Client: An exposed methionine, set among arginines on a helical surface, marks this site on the carrier domain of the nonribosomal peptide synthase roqA from Penicillium rubens.

The target sequence is: KPTTEQERFVRASFATALSLNEEAIGMDDSFFALGGDSITAMRVLTLCRRRNMAISMQEFLSKNTVTLFCKHVILIQ

The starting nanobody, numbered sequentially along its chain, is: QVQLQESGGGLVQAGGSLRLSCAASGSLSDDAIVGWYRQAPGKQREFVAISNLEEAIYAGSVKGRFTISRDNAKNTVYLQMNSLEPEDTAVYYCNVFIGSVDYWGQGTQVTVSA

In silico complex, binder last:
């Protein structure tokens, strides 16, 4: 289902933050519908920033699927 | 493996302030998420504050009164607690999330008298 390295990493970050298997995370599943909250969301943002992918907490609240995250993340170099 | 030790707890009158410290035995990397939780007698542990280097999130009951901070050079996390209320009485636990692992301290007692 993920087609890019960014999509694979973001999906893995969702899984890590939620303590779920990657296979349980659909590309269009809302992070918060999967049981996420603001605390676990900060973990996703922090993991992704290590890969130079930045999104604010405010933006993530609306761009909260793997697909939407990847369409709206800012690559910082 | 990070060990955490809280200090700074104690007895304080309502309206007073305390500053909690949490010394980490290992380096607090820039991607560490630091946090504070608390547990009052007979209640489950509840979220107080967490922070990465860019943003901090607070429980609604403490927002505006408590400030989380850290000094990575000293490997120390802080919680500044102002305008304390008796409802803030609890054991406060330091938390650090690094490398997909949570580390917890042993806790420090804060008691706020009316």
């Amino acid at each position: 289902k993920p087609t890019t390295e960014q999509e694979r990493f973001v999906r893995a970050s969702f899984a890590t933050a939620l303590s779920l298997n990657e296979e349980a995370i659909g590309m269009d599943d809302s992070f918060f519908a999967l049981g996420g909250d603001s605390i676990t969301a900060m973990r996703v943002l922090t993991l992704c920033r290590r890969r130079n992918m930045a999104i604010s907490m405010q933006e993530f609240l609306s761009k909260n699927t793997v697909t939407l995250f990847c369409k709206h993340v800012i690559l910082i170099q | 493996q990070v060990q955490l030790q809280e200090s700074g707890g104690g007895l304080v009158q309502a309206g007073g302030s305390l500053r909690l410290s949490c010394a980490a035995s290992g380096s607090l990397s820039d991607d560490a998420i630091v946090g504070w939780y608390r547990q009052a007698p007979g209640k489950q542990r509840e979220f107080v504050a967490i922070s990465n280097l860019e943003e901090a999130i607070y429980a609604g009951s403490v927002k505006g009164r408590f400030t989380i901070s850290r000094d990575n050079a000293k490997n120390t996390v802080y919680l500044q607690m102002n305008s304390l209320e008796p409802e803030d009485t609890a054991v406060y636990y330091c938390n650090v999330f690094i490398g997909s692992v949570d580390y917890w301290g042993q806790g420090t007692q804060v008691t706020v008298s009316a």

Consultant: Every structure here, and every gain, loss or lack of change, is computed rather than measured. That methionine, target Met42, lies against binder Ile33 in CDR1 and Ile50, Asn52 and Ile57 in CDR2. Around it, binder Asp102, Glu54 and Asp31 form salt bridges with target Arg43, Arg49 and Arg50, respectively.

Client: What does Phe97Trp + Gly99Arg do in the binder's CDR3? Phe97 rests on target Arg43, and Gly99 has no lasting contact.

Consultant: The pair is predicted to be helpful and becomes the best design so far. Trp97 keeps Arg43 and also reaches target Leu47, while Arg99 finds no steady partner. The larger ring probably covers more nonpolar surface, though this design alone cannot separate the two substitutions.

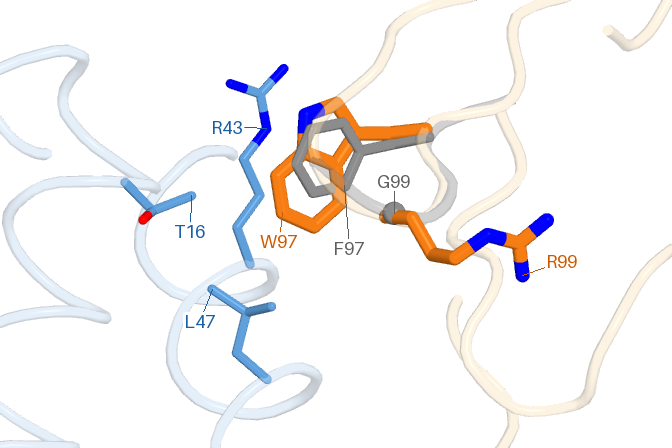
Phe97Trp + Gly99Arg near target Thr16, Arg43 and Leu47, with old side chains gray, new ones orange and target residues blue. Throughout, dashed lines are the polar contacts of just the one model drawn; a bond that most other predictions lack is treated as absent in the text.

Client: And Ile50Tyr + Trp97Phe? Ile50 sits against target Ile39 and Met42, and Trp97 against Arg43 and Leu47.

Consultant: This is predicted to be harmful, so neither stays. Tyr50 keeps both neighbours and adds a hydrogen bond to target Arg43, but Phe97 loses Leu47. The new bond apparently cannot offset the smaller ring at 97, the extra bulk at 50, or both.

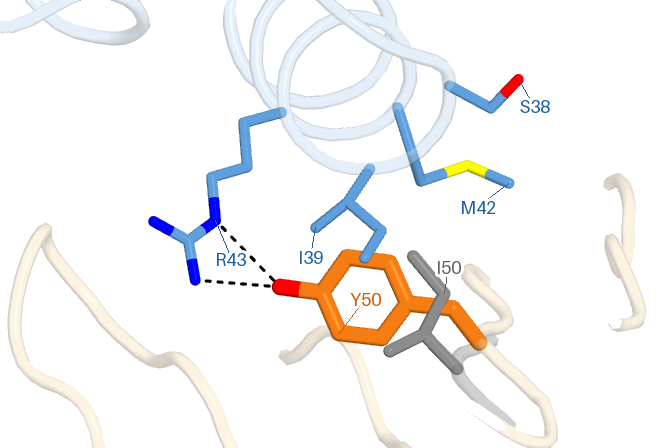
Ile50Tyr beside target Ser38, Ile39, Met42 and Arg43.

Client: How about Asn52Met + Trp97Thr? Asn52 touches target Met42 and hydrogen-bonds to Thr46, while Trp97 covers Arg43 and Leu47.

Consultant: Together they are predicted to be very harmful. The binder has no reliable placement, so new contacts cannot be read. Losing either the hydrogen bond or the aromatic ring could be responsible.

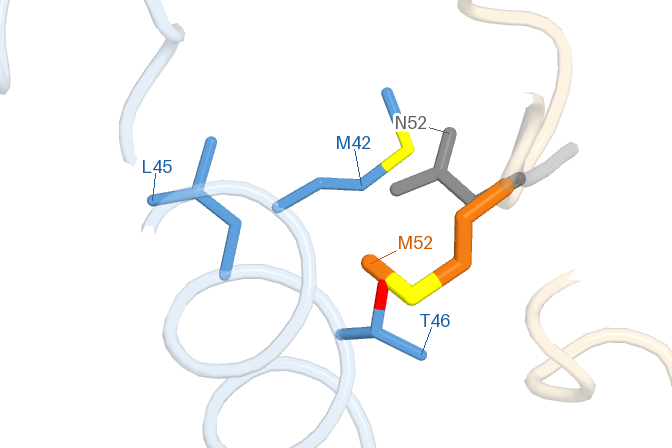
Asn52Met laid onto the earlier design's pose, near target Met42, Leu45 and Thr46.

Client: What of Ile33Leu + Asp102Glu? Ile33 contacts target Met42, Arg43 and Thr46, and Asp102 pairs with Arg43.

Consultant: These are predicted to be harmless, but bring no gain and are not kept. Glu102 preserves the salt bridge. Leu33 loses target Thr46, as does the hydrogen bond from binder Asn52, and binder Glu54 stops resting on target Arg49. The contacts do not explain why those losses cost so little.

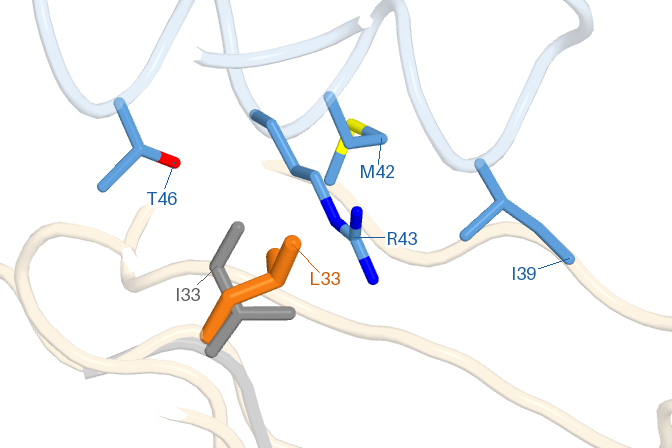
Ile33Leu among target Ile39, Met42, Arg43 and Thr46.

Client: And Glu55Tyr in CDR2? The glutamate touches target Met57 and hydrogen-bonds to its backbone.

Consultant: Tyrosine is predicted to be helpful and joins the best design so far. It lies against target Met42, Leu45 and Met57, a hydrophobic patch that plausibly suits a ring better than a carboxylate. The backbone bond goes, along with binder Glu54's packing against target Arg49.

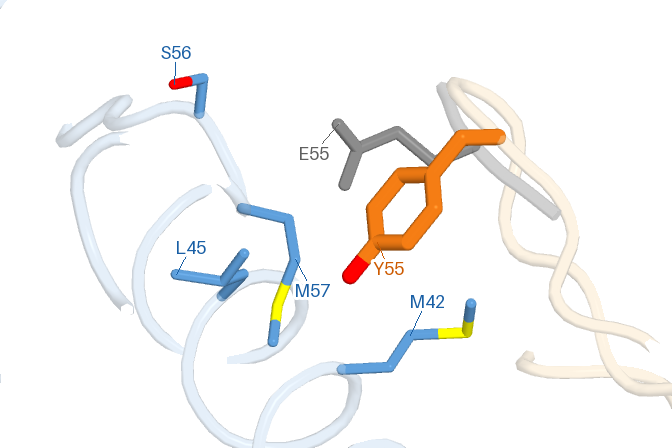
Glu55Tyr with target Met42, Leu45, Ser56 and Met57.

Client: What happens with Ile57Thr? Binder Ile57 rests against target Ser38 and Met42.

Consultant: The predicted effect is strongly harmful. Threonine only grazes those two residues, and binder Tyr55 loses target Leu45. A shorter, more polar side chain seems to leave the methionine poorly covered.

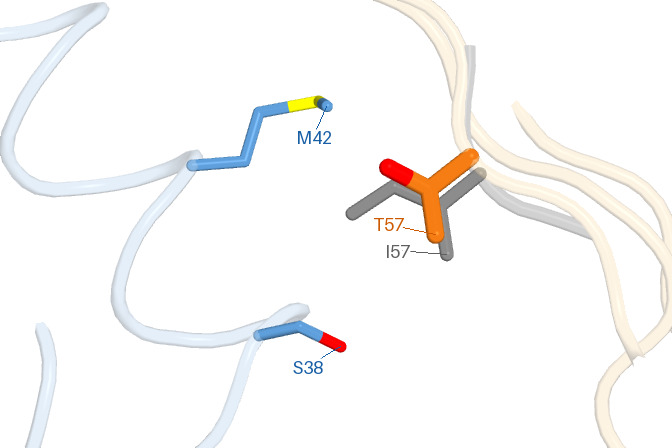
Ile57Thr next to target Ser38 and Met42.

Client: And Asn52Asp + Trp97Phe? Asn52 still meets target Met42 and Thr46, and Trp97 meets Arg43 and Leu47.

Consultant: This design is predicted to be very harmful and gives no trustworthy pose. Aspartate has asparagine's shape, but it is charged and its side chain cannot donate a hydrogen bond. That may matter beside Thr46, although the ring at 97 shrinks too.

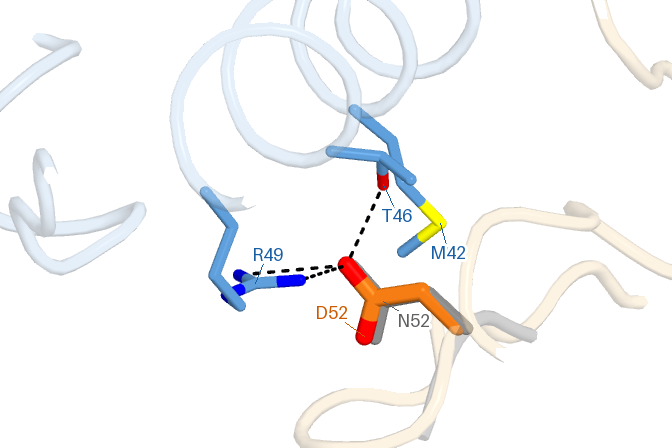
Asn52Asp near target Met42, Thr46 and Arg49.

Client: What about Arg99Ser? In the best design so far, binder Arg99 lies against target Arg50, bringing two positive charges together.

Consultant: It is predicted to be harmless, with no real change, so Arg99 stays. Serine makes no lasting contact. Relief from repulsion may cancel the lost packing, or the position may simply matter little.

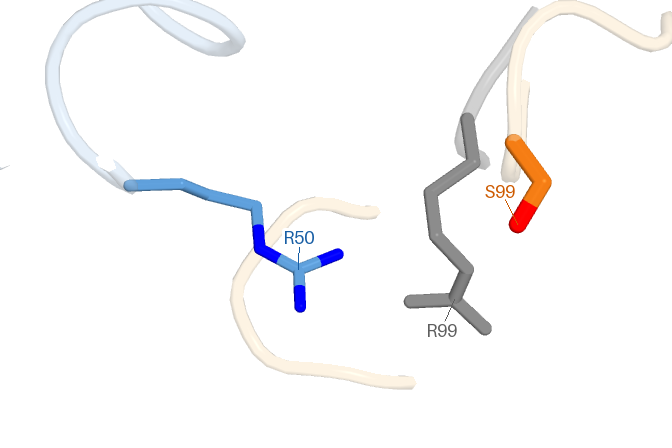
Arg99Ser beside target Arg50.

Client: And Trp97Phe alone, where the tryptophan spans target Arg43 and Leu47?

Consultant: On its own it is predicted to be harmful. Phenylalanine keeps Arg43 but misses Leu47, and binder Tyr55 slips off target Leu45, although binder Glu54 regains its packing on Arg49. This isolates a benefit of Trp97, probably its longer reach.

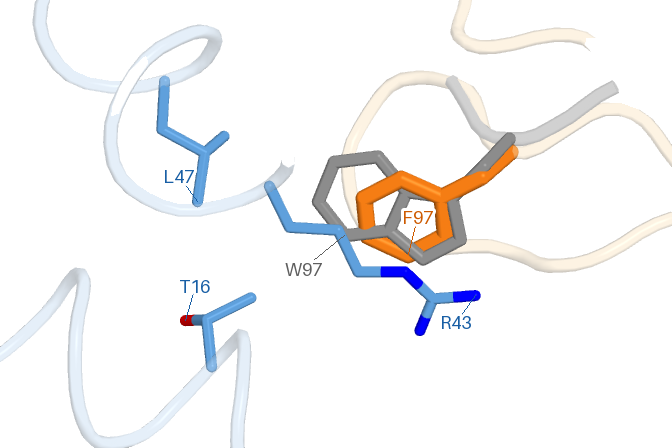
Trp97Phe with target Thr16, Arg43 and Leu47.

Client: How does Asn52Ile + Arg99Trp fare? Asn52 bonds to target Thr46 beside Met42, and Arg99 touches Arg50.

Consultant: It is predicted to be severely harmful, with no dependable pose. Since position 99 tolerates serine, suspicion falls on isoleucine, which cannot make the side-chain bond to Thr46. A bulky tryptophan at 99 could also contribute.

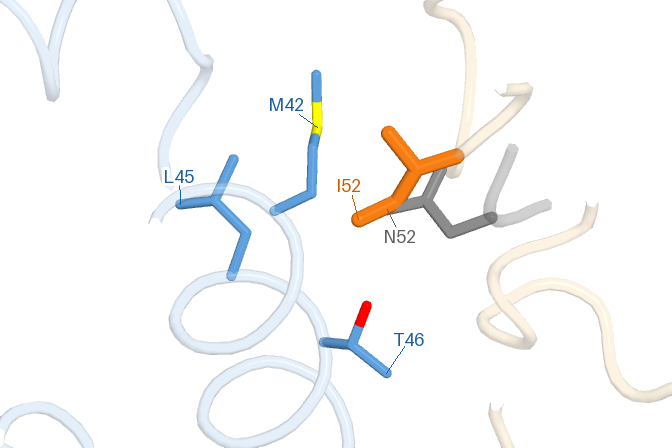
Asn52Ile near target Met42, Leu45 and Thr46.

Client: And Asp31Trp + Glu54Trp? Asp31 touches target Arg50 and forms a salt bridge with it, while Glu54 pairs with Arg49.

Consultant: The combination is predicted to be helpful, and both enter the best design so far. Trp31 lies against both arginines and Trp54 against Arg49, while binder Arg99 no longer holds its charge near Arg50. Indole rings can stack on arginine's flat, charged end, which may be worth more than exposed salt bridges. Neither substitution can take the credit alone.

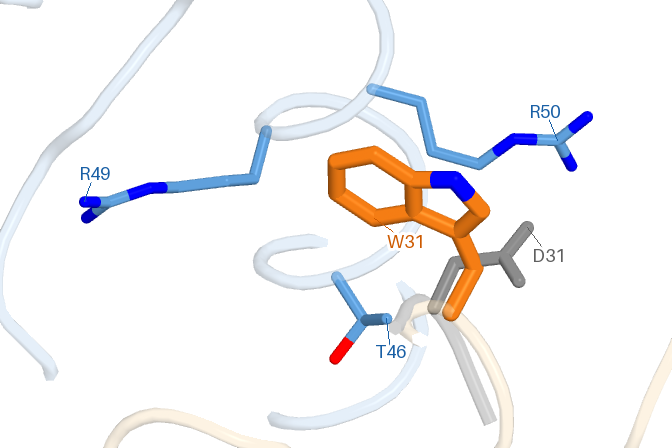
Asp31Trp beside target Thr46, Arg49 and Arg50.

Client: What about Trp31Glu + Asn52Ser? Trp31 covers target Arg49 and Arg50, and Asn52 contacts Met42 and Thr46.

Consultant: That is predicted to be harmful. Glu31 forms a salt bridge with Arg50 but misses Arg49, and Ser52 keeps the Thr46 bond but leaves Met42. Binder Trp54 gains target Thr46 and Arg50, binder Tyr55 trades Met57 for a bond to the backbone of target Ile55, and binder Trp97 loses Leu47. The interface seems to shift at the expense of hydrophobic contact.

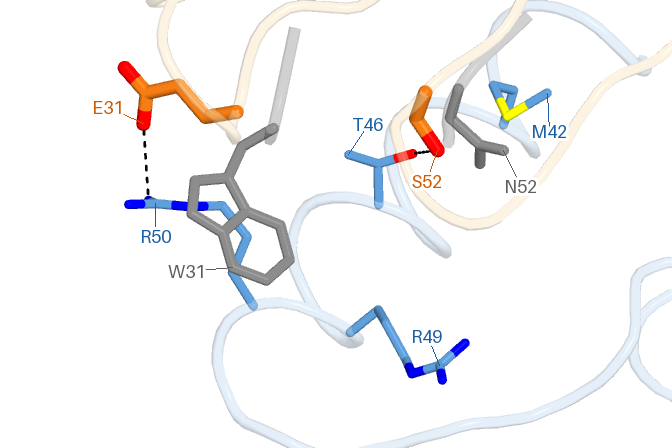
Trp31Glu + Asn52Ser with target Met42, Thr46, Arg49 and Arg50.

Client: And Tyr55Ile + Asp102Tyr? Tyr55 covers target Met42, Leu45 and Met57, and Asp102 pairs with Arg43.

Consultant: These are predicted to be very harmful. Isoleucine falls short of Leu45, and Tyr102 replaces the salt bridge with packing and a hydrogen bond to Arg43. Either loss could matter, so swapping an acid for a ring may not suit every arginine.

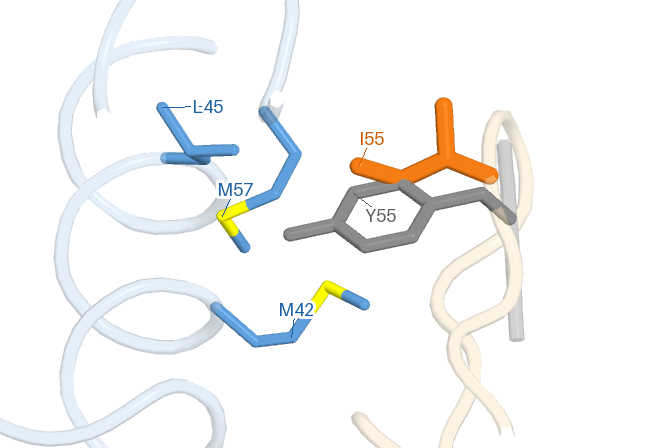
Tyr55Ile against target Met42, Leu45 and Met57.

Client: What of Tyr55Glu + Trp97Phe? Tyr55 sits on that same patch, and Trp97 on target Arg43 and Leu47.

Consultant: The pair is predicted to be harmless, about level with the best design so far, which stands. Glu55 touches target Ser56 and Met57 and bonds to the latter's backbone, binder Ile57 gains Met57, and Phe97 loses Leu47. Earlier comparisons favor both larger rings. The new contacts may compensate, but they do not clearly explain the difference.

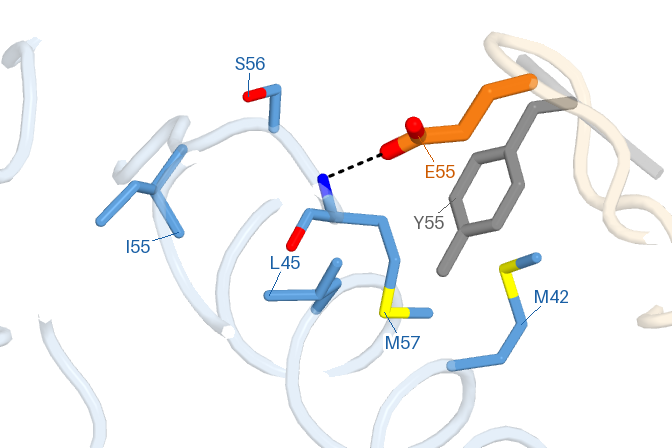
Tyr55Glu among target Met42, Leu45, Ile55, Ser56 and Met57.

Client: And Ser51Tyr in CDR2? The serine only brushes target Met42.

Consultant: Here the substitution is predicted to be harmful. Tyrosine hardly reaches Met42 either, so the contacts offer no explanation. Its bulk might disturb the loop.

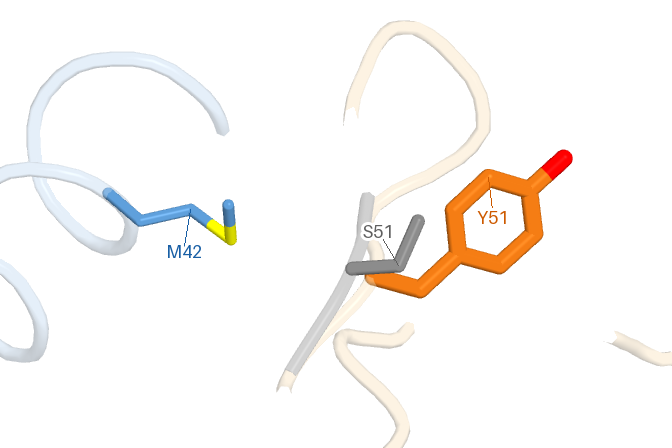
Ser51Tyr near target Met42.

Client: How about Ile57Glu, at the binder residue resting on target Ser38 and Met42?

Consultant: Glutamate is predicted to be strongly harmful. It leaves both for target Met57, while binder Tyr37 picks up target Ile39. As with threonine, a polar replacement seems to remove needed cover from Met42.

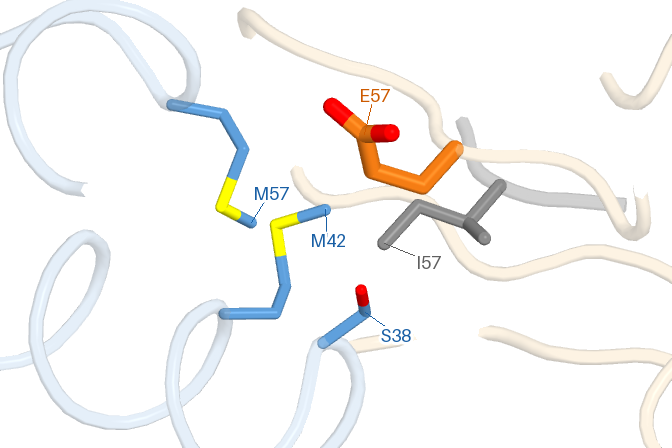
Ile57Glu with target Ser38, Met42 and Met57.

Client: And Ile33Leu alone? Ile33 touches target Met42, Arg43 and Thr46.

Consultant: It is predicted to be harmful. Leucine again loses Thr46, suggesting that isoleucine's branching fits better. The earlier design with Asp102Glu tolerates that loss, so the cost may depend on the surrounding residues.

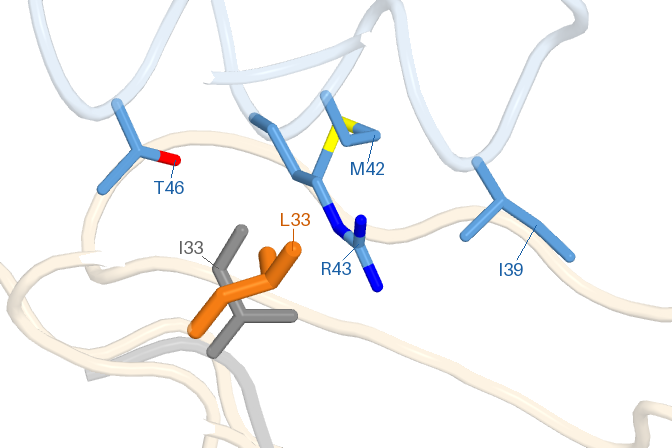
Ile33Leu beside target Ile39, Met42, Arg43 and Thr46.

Client: Which design is best overall?

Consultant: It carries Asp31Trp + Glu54Trp + Glu55Tyr + Phe97Trp + Gly99Arg. It is predicted to be far better than the start, with moderate confidence in the modelled interface.

Its sequence is: QVQLQESGGGLVQAGGSLRLSCAASGSLSDWAIVGWYRQAPGKQREFVAISNLWYAIYAGSVKGRFTISRDNAKNTVYLQMNSLEPEDTAVYYCNVWIRSVDYWGQGTQVTVSA

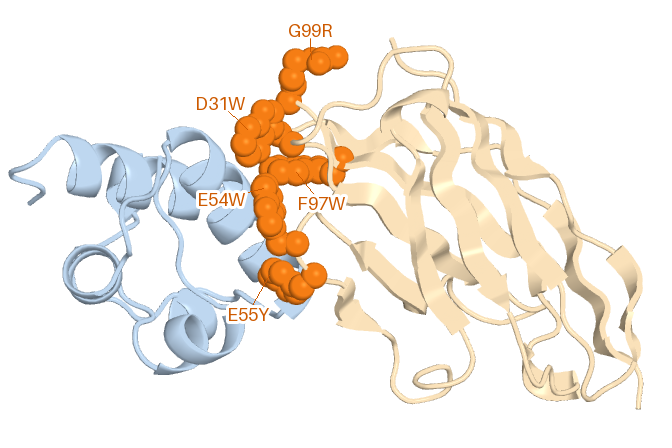
The final complex, with the target pale blue, the binder pale orange and side chains that differ from the start as orange spheres.

Client: So what does this target want from a binder?

Consultant: The predictions favor hydrophobic cover around target Met42 from binder Ile33, Ile50 and especially Ile57, with framework Phe47, never varied, on target Ile39. They favor keeping Asn52, which both touches Met42 and bonds to Thr46. Every design replacing it does worse, though each carries a second substitution.

Around that core, they favor large aromatics: Trp97 across target Arg43 and Leu47, Tyr55 on Met42, Leu45 and Met57, and Trp31 with Trp54 over Arg49 and Arg50. With that last pair present, however, reverting 55 and 97 together costs little. An acid at binder 102 appears to suit target Arg43, while binder 99 accepts arginine or serine. The predictions argue against polar side chains at binder 57, tyrosine at 51, and assuming that leucine can stand in for isoleucine at 33.